Editing an antibody Fv against a tRNA ligase B5 domain

The target is the B5 domain of the phenylalanine--tRNA ligase beta subunit from Nitrobacter winogradskyi.

Target sequence: PEDRVIDFPLSEIKRLAAIDVPLVEVRRILGHLGFMVAGSGPVVKVAIPTWRTDVQGKADLVEEIVRIVGVDKVPM

Starting binder, with its heavy (HC) and light (LC) chains each numbered sequentially: VH: EVKLEESGGGLVQPGGSMKLSCVASGFTSSFFFMNWVRQSPEKGLEWVAEIMIADDDDVTYYAESVKGRFTISSDKSKRSVYLQMNNLRAEDTGIYFCSLKRPGLEYWGQGTLVTVSS VL: QAVVTQESALTTSPGETVTLTCRSSTGALTNAILANWVQEKPDHLFTGLIGGTSRRNPGVPARFSGSLIGDKAALTITGAQTDDEAIYFCALLIGTTWVFGGGTKLTVL

The two are predicted to dock like this:
């Protein structure tokens, strides 16, 4: 198995999930989930870990980001 | 092999200041995290601060208990991360560990003891 | 503030499978958990075991695995060994902060 690299336009988060997530938070979330993130422009490169066979494309990356961002909104 | 070595701990009076250092060796990457975590008998393990090292920006995060008093920083040329601790309190007493995290990987140092006592 | 709960102690035997769990007091959705697992042995020797909920650190034996089970993060040891006797901590990313559990003391008899 080999790491797959996806070109990830940050605008996909707004387009698919209607929320704004700054690049710094995208990097932190994906990094802690095991993704390598490179680049600082509107499109970043994301290396998909080989054990994450459920992550196939940009929409899956948006889902990963949103599920973690949503934790902050859960009431105590 | 990644190795982390903390230093700078010791005895300090309440209200005082102290700077901890963590030197990393055997490691190269442009994207990783460094953390400070402390351990005490009363509170167990407690996360203190994180610095994310990335292409353009290093970004910092703090536990509420230390926000405004502690500052995490890095010196990439020395492969070092620091924790500047000001206005120290008795509850800051503990063994302070640095940890280095690449995506999915985590390494810990041996710890340095900080005692805040009058 | 969120509290992270772990079993205080578990006992198992060599060769058995044991699962340690880790849960947030905030009642996080089942798929919203990001967890790390760390092993502590005597004299404050910490070893990172699992990151990103399921990624085994290099050098960590294959008998250690991380997963999500319901609303909990789980560390499973398949075929426990006496050398696995240790304290196991989880840390959850809650908002922008990491929160450690109180640790599970695993005894292997």
């Amino acid at each position: 198995p080999e790491d797959r690299v996806i070109d990830f336009p940050l605008s996909e988060i707004k387009r698919l999930a209607a929320i704004d997530v700054p690049l710094v938070e995208v990097r932190r979330i994906l990094g802690h989930l095991g993704f390598m993130v490179a680049g600082s422009g509107p499109v970043v490169k994301v290396a998909i870990p080989t054990w994450r066979t459920d992550v196939q494309g940009k929409a899956d990356l948006v889902e990963e980001i949103v599920r973690i961002v949503g934790v902050d909104k859960v009431p105590m | 092999e990644v190795k982390l070595e903390e230093s700078g701990g010791g005895l300090v009076q309440p209200g005082g200041s102290m700077k901890l250092s963590c030197v990393a060796s055997g490691f190269t990457s442009s994207f990783f995290f460094m953390n400070w975590v402390r351990q005490s008998p009363e509170k167990g393990l407690e996360w203190v601060a994180e610095i994310m090292i990335a292409d353009d920006d290093d970004v910092t995060y703090y536990a509420e208990s230390v926000k405004g008093r502690f500052t995490i920083s890095s010196d990439k040329s020395k492969r070092s991360v620091y924790l500047q601790m000001n206005n120290l309190r008795a509850e800051d007493t503990g063994i302070y560990f640095c940890s280095l995290k690449r995506p999915g990987l985590e390494y810990w140092g041996q710890g340095t003891l900080v005692t805040v006592s009058s | 503030q969120a509290v992270v709960t772990q079993e205080s102690a578990l006992t198992t035997s060599p060769g058995e499978t044991v699962t340690l769990t880790c849960r947030s007091s905030t009642g996080a959705l089942t798929n919203a958990i990001l967890a790390n697992w760390v092993q502590e042995k005597p004299d404050h020797l910490f070893t990172g075991l699992i990151g990103g909920t399921s990624r085994r650190n290099p050098g960590v034996p294959a008998r250690f695995s991380g997963s999500l089970i319901g609303d909990k993060a789980a560390l499973t040891i398949t075929g426990a060994q006496t050398d696995d006797e240790a304290i196991y901590f989880c840390a959850l990313l809650i908002g922008t902060t990491w929160v450690f559990g109180g640790g599970t003391k695993l005894t292997v008899l």

Every structure and every effect on binding described here comes from computer prediction, not measurement.

Q: Does HC E50L cost us anything in binding to the target?

A: Yes, predicted binding falls sharply. In CDR-H2, HC E50 forms a salt bridge with target R28 and a hydrogen bond to target H32. Leucine can make neither, and the mutant cannot be placed reliably on the target, which suggests that these polar contacts anchor the interface. The starting design remains the running best.

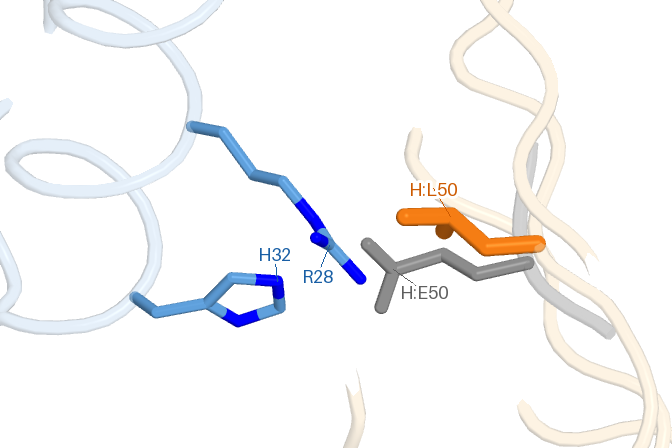
HC E50L laid onto the earlier pose beside target R28 and H32, with the old side chain gray, the new one orange and target residues blue. The close-ups each come from a single predicted structure, whose polar contacts are dashed; some don't hold up in repeat predictions, and the text doesn't count them.

Q: Would you keep or drop the mutant with HC G104S and LC I33H/L93S?

A: Drop it; predicted binding suffers badly. The original residues only graze the target: HC G104 in CDR-H3 at target G31 and G34, LC I33 in CDR-L1 at target R67, and LC L93 in CDR-L3 at target R28. With three polar replacements, no dependable pose emerges. Such faint contacts do not explain the loss, and no single edit can be blamed.

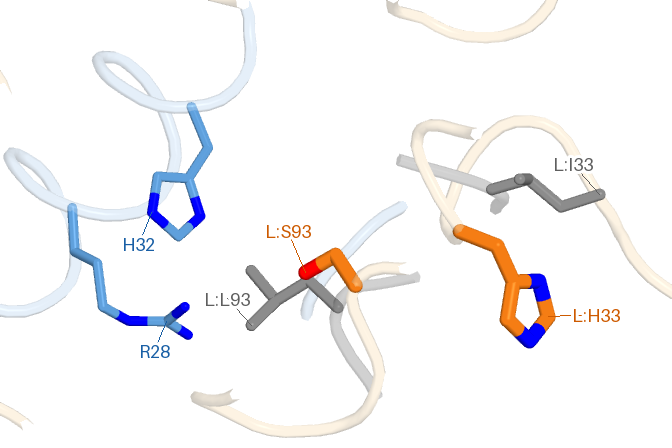
LC I33H/L93S with target R28 and H32.

Q: Assume HC P103R/G104A and LC L34G are introduced. Is binding predicted to drop?

A: Yes, it is predicted to drop steeply. In CDR-H3, HC P103 lies against target G31, G34, F35 and M36, whereas arginine pairs with target D3 and rests on target W51. HC A104 makes no lasting contact. In CDR-L1, glycine removes the packing of LC L34 against target H32, L33 and I68. The pose shifts, trading several other contacts. Losing that nonpolar side chain is a plausible cause, though it is not tested alone.

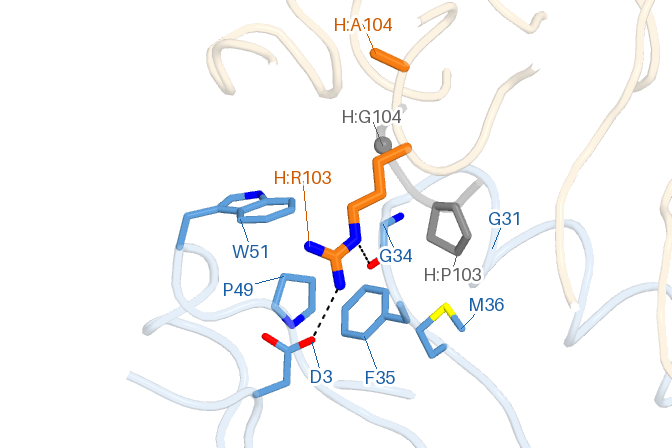
HC P103R/G104A with target D3, G31, G34, F35, M36 and W51.

Q: What does HC K101I do to binding?

A: It enhances predicted binding, and this mutant becomes the running best. The CDR-H3 lysine only brushes target H32, while isoleucine packs against it. A compact, uncharged side chain probably suits the histidine ring better than a long, flexible, charged one.

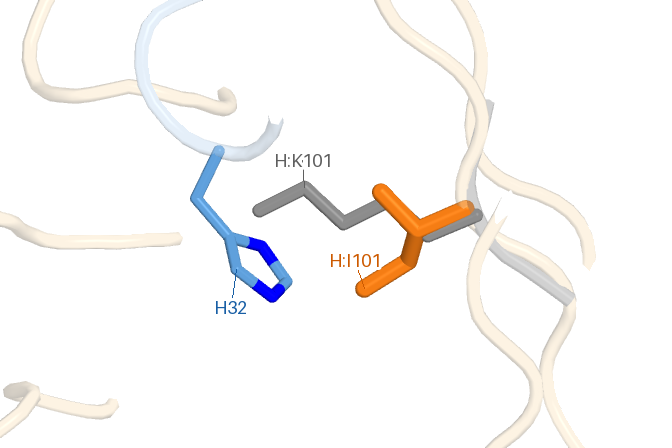
HC K101I with target H32.

Q: Does HC V59M cost us any binding?

A: No, predicted binding holds about level. Valine and methionine at this CDR-H2 position both meet target V24, so the longer side chain finds no new partner. Elsewhere, two backbone hydrogen bonds appear while HC F31 and HC A54 lose some packing, changes that may offset each other. The edit is not carried forward.

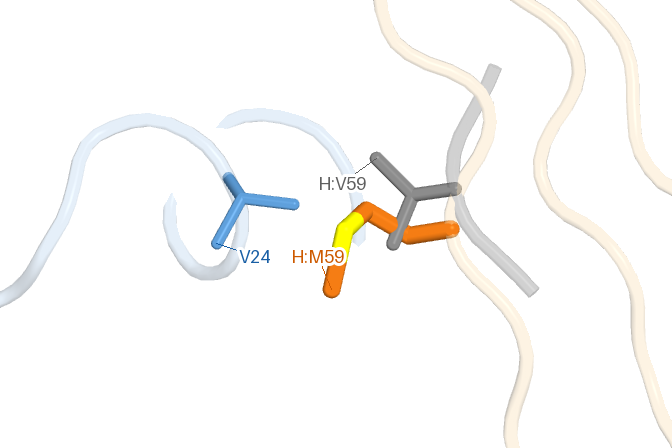
HC V59M with target V24.

Q: Would you keep the HC G104D mutant or drop it?

A: Drop it; modelled binding suffers. The glycine sits just within reach of target W51, and aspartate finds no stable partner. HC P103 also loses its contact with target G31, HC F31 with target V37, and LC N31 its backbone hydrogen bond to target R67. The loop may need glycine's small size or backbone freedom, and an unpaired charge could add to the cost.

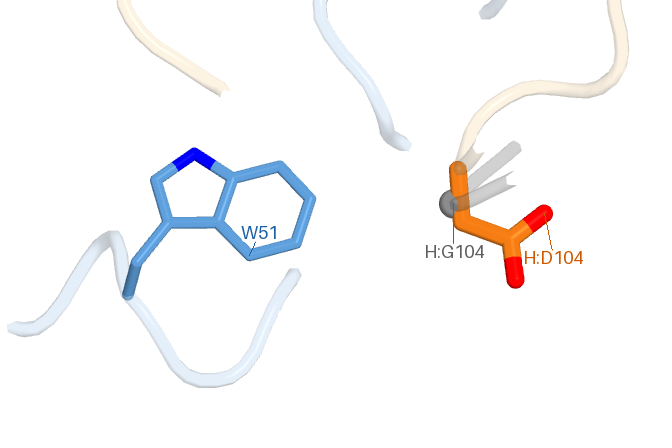
HC G104D with target W51.

Q: Assume HC F33Y is introduced. Is binding predicted to drop?

A: Yes, the predicted drop is large. In CDR-H1, HC F33 sits against target R28, G31 and H32. Tyrosine adds only a hydroxyl, yet the mutant has no trustworthy pose. The ring likely occupies a tight space with no room or hydrogen-bond partner for that group.

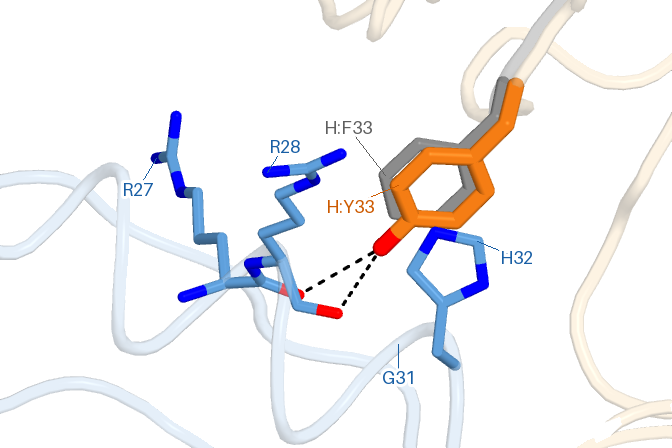
HC F33Y with target R27, R28, G31 and H32.

Q: What does LC L34I do to binding?

A: It improves computed binding and joins HC K101I in the running best. Isoleucine covers the same target residues as leucine, H32, L33 and I68, while the backbone hydrogen bond between LC G52 and target H32 disappears. These contacts do not explain the gain, though branching closer to the backbone may fit this largely nonpolar patch better.

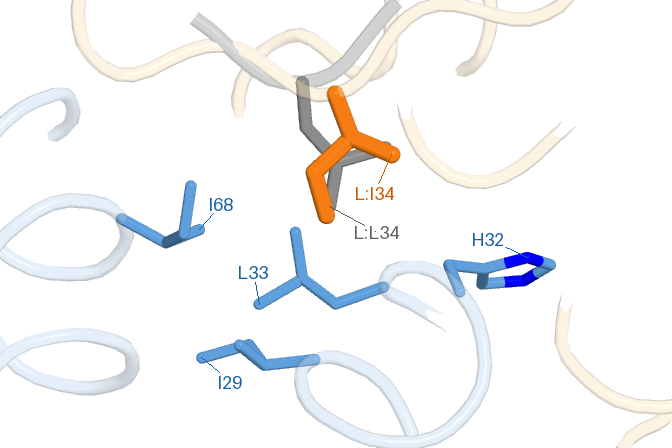
LC L34I with target I29, H32, L33 and I68.

Q: Does combining HC A54I/G104W with LC L29V cost us any binding?

A: Yes, a great deal of predicted binding is lost. HC I54 in CDR-H2 meets target R27 as alanine does, and LC position 29 in CDR-L1 has no stable contact either way. HC W104 replaces glycine's faint contacts with packing against target G34, P49 and W51 and a hydrogen bond to the target G34 backbone. However, HC D55 loses its hydrogen bond to target G39, and HC D56 loses its salt bridge with target R27 and its packing against target S40. Gains in one loop may come at another's expense, although the edits cannot be separated here.

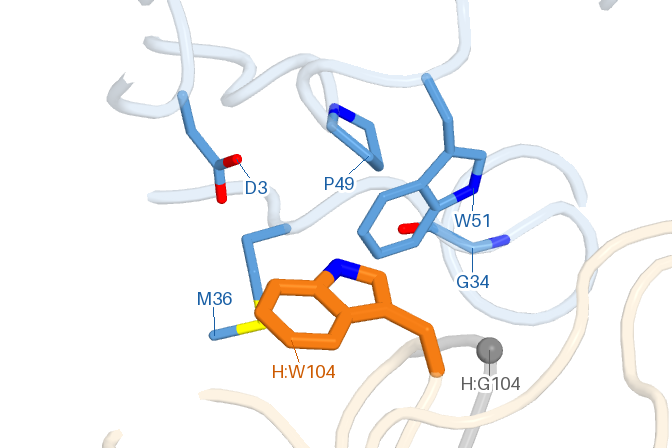
HC G104W with target D3, G34, M36, P49 and W51.

Q: Would you keep or drop the mutant with HC I101Y/P103F and LC I33L?

A: Drop it; binding is expected to suffer. HC Y101 stays on target H32 and adds a hydrogen bond to its backbone. HC F103 keeps target G34 and reaches W51 but gives up G31, F35 and M36. LC L33 meets target V71, where isoleucine skims target R67 and I68. Framework residue HC Y61 gains a hydrogen bond to target E25, but HC F31 and HC M52 lose packing. The two new rings may crowd CDR-H3, though neither is tested alone.

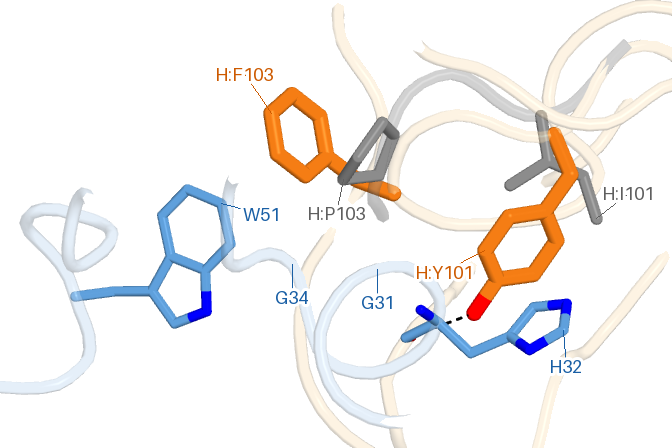
HC I101Y/P103F with target G31, H32, G34 and W51, the old binder laid onto the new pose.

Q: Assume LC N31T is introduced. Is binding predicted to drop?

A: No, it is predicted to stay about level, and the running best is unchanged. The CDR-L1 asparagine makes only marginal contact with target R67 in the running best, while threonine hydrogen-bonds to it through its own backbone. Such a bond needs no particular side chain, which may be why the swap matters little.

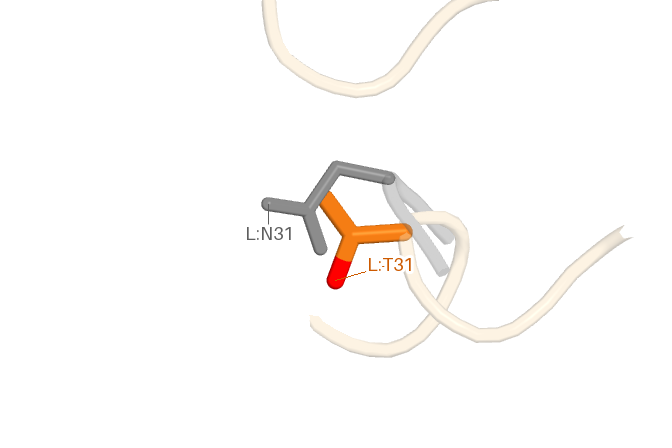
LC N31T, with no target residue close enough to be drawn.

Q: What does LC W98L do to binding?

A: It impairs predicted binding. The CDR-L3 tryptophan presses against target H32, which the smaller leucine hardly reaches, and HC I101 loses its contact with that histidine too. The broad indole ring seems to help the two chains enclose it.

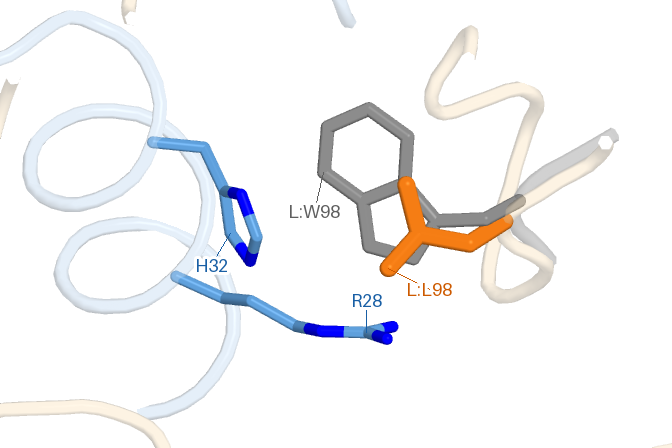
LC W98L with target R28 and H32.

Q: Does LC I33F cost us anything in binding?

A: No, modelled binding stays about the same, so this mutant does not replace the running best. Isoleucine only skims target R67 and I68, while phenylalanine's backbone hydrogen-bonds to target R67. LC I34 also reaches target I29 and LC G52 regains its bond with target H32, but HC D56 comes off target S40. The rearrangement yields no clear net gain.

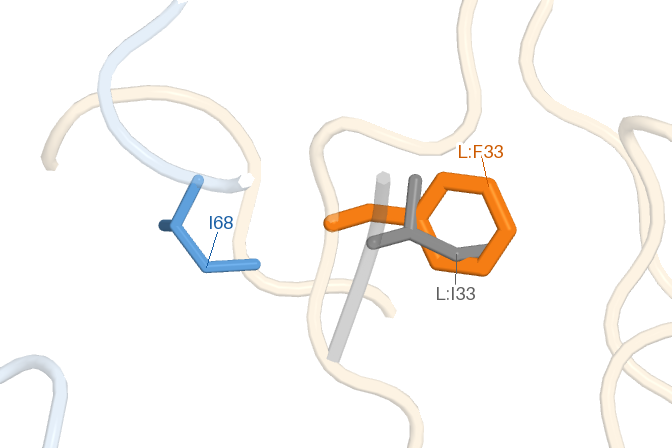
LC I33F with target I68.

Q: Would you keep or drop the mutant with HC P103R and LC I33F/R55N?

A: Keep it; predicted binding improves, and it becomes the running best. HC R103 gives up proline's contacts with target G31, G34 and F35, retains target M36 and forms a salt bridge with target D3. In CDR-L2, LC N55 rests on target W51 as arginine does, and adds hydrogen bonds to it and to the target L33 backbone. LC F33 again bonds to target R67 through its backbone.

Since LC I33F alone changes little, the new polar contacts are a plausible source of the gain, but no one edit can take the credit. HC P103R also appears in the much poorer mutant with HC G104A and LC L34G, so its salt bridge does not guarantee an improvement.

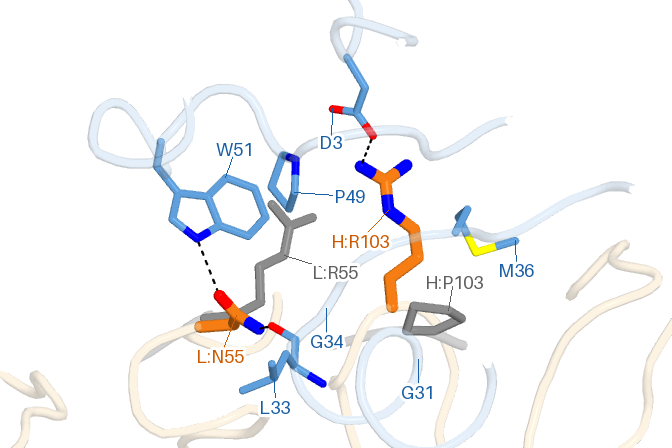
HC P103R and LC R55N with target D3, L33, M36 and W51.

Q: Assume HC I101F is introduced. Is binding predicted to drop?

A: Yes, it is predicted to drop. Phenylalanine still lies against target H32, and HC R103 gains contacts with target G34 and P49. However, HC E50 loses its salt bridge with target R28, and HC F31 and HC M52 come off target V37 and V24, respectively. The ring may be too bulky here, which also fits the mutant containing HC I101Y.

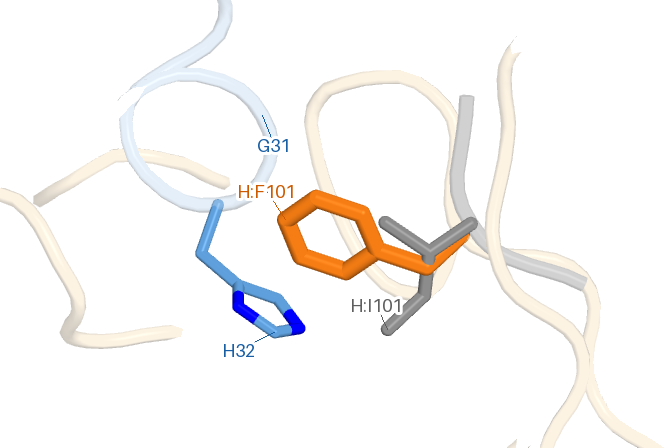
HC I101F with target G31 and H32.

The best design overall carries HC K101I/P103R and LC I33F/L34I/R55N. It is predicted to bind far better than the starting design, and its interface is modelled with confidence.

Final sequence: VH: EVKLEESGGGLVQPGGSMKLSCVASGFTSSFFFMNWVRQSPEKGLEWVAEIMIADDDDVTYYAESVKGRFTISSDKSKRSVYLQMNNLRAEDTGIYFCSLIRRGLEYWGQGTLVTVSS VL: QAVVTQESALTTSPGETVTLTCRSSTGALTNAFIANWVQEKPDHLFTGLIGGTSNRNPGVPARFSGSLIGDKAALTITGAQTDDEAIYFCALLIGTTWVFGGGTKLTVL

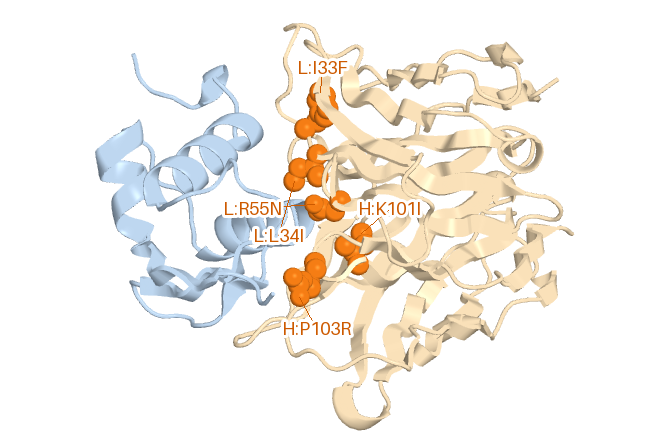
The whole final complex, with the target pale blue, the binder pale orange and side chains that differ from the start as orange spheres.

Against this target, the predictions favor a binder built around target R28 and H32. That means an acidic HC E50 to engage both, phenylalanine at HC 33, a broad tryptophan at LC 98 and a compact isoleucine at HC 101. Beside this core, isoleucine at LC 34 suits target I29, L33 and I68, while nonpolar HC F31 and HC M52 cover the surface around target R27. As a set with LC F33, the predictions also favor arginine at HC 103 facing target D3 and asparagine at LC 55 bonding to target L33 and W51.

They disfavor replacing HC E50 with a nonpolar residue, adding a hydroxyl to HC F33, shrinking LC W98 and placing an aromatic ring at HC 101. Glycine is the safest choice at HC 104, since every mutant replacing it is predicted to bind worse, although only aspartate is tested alone. HC 59, LC 31 and LC 33 tolerate the single edits tried, with no clear predicted gain.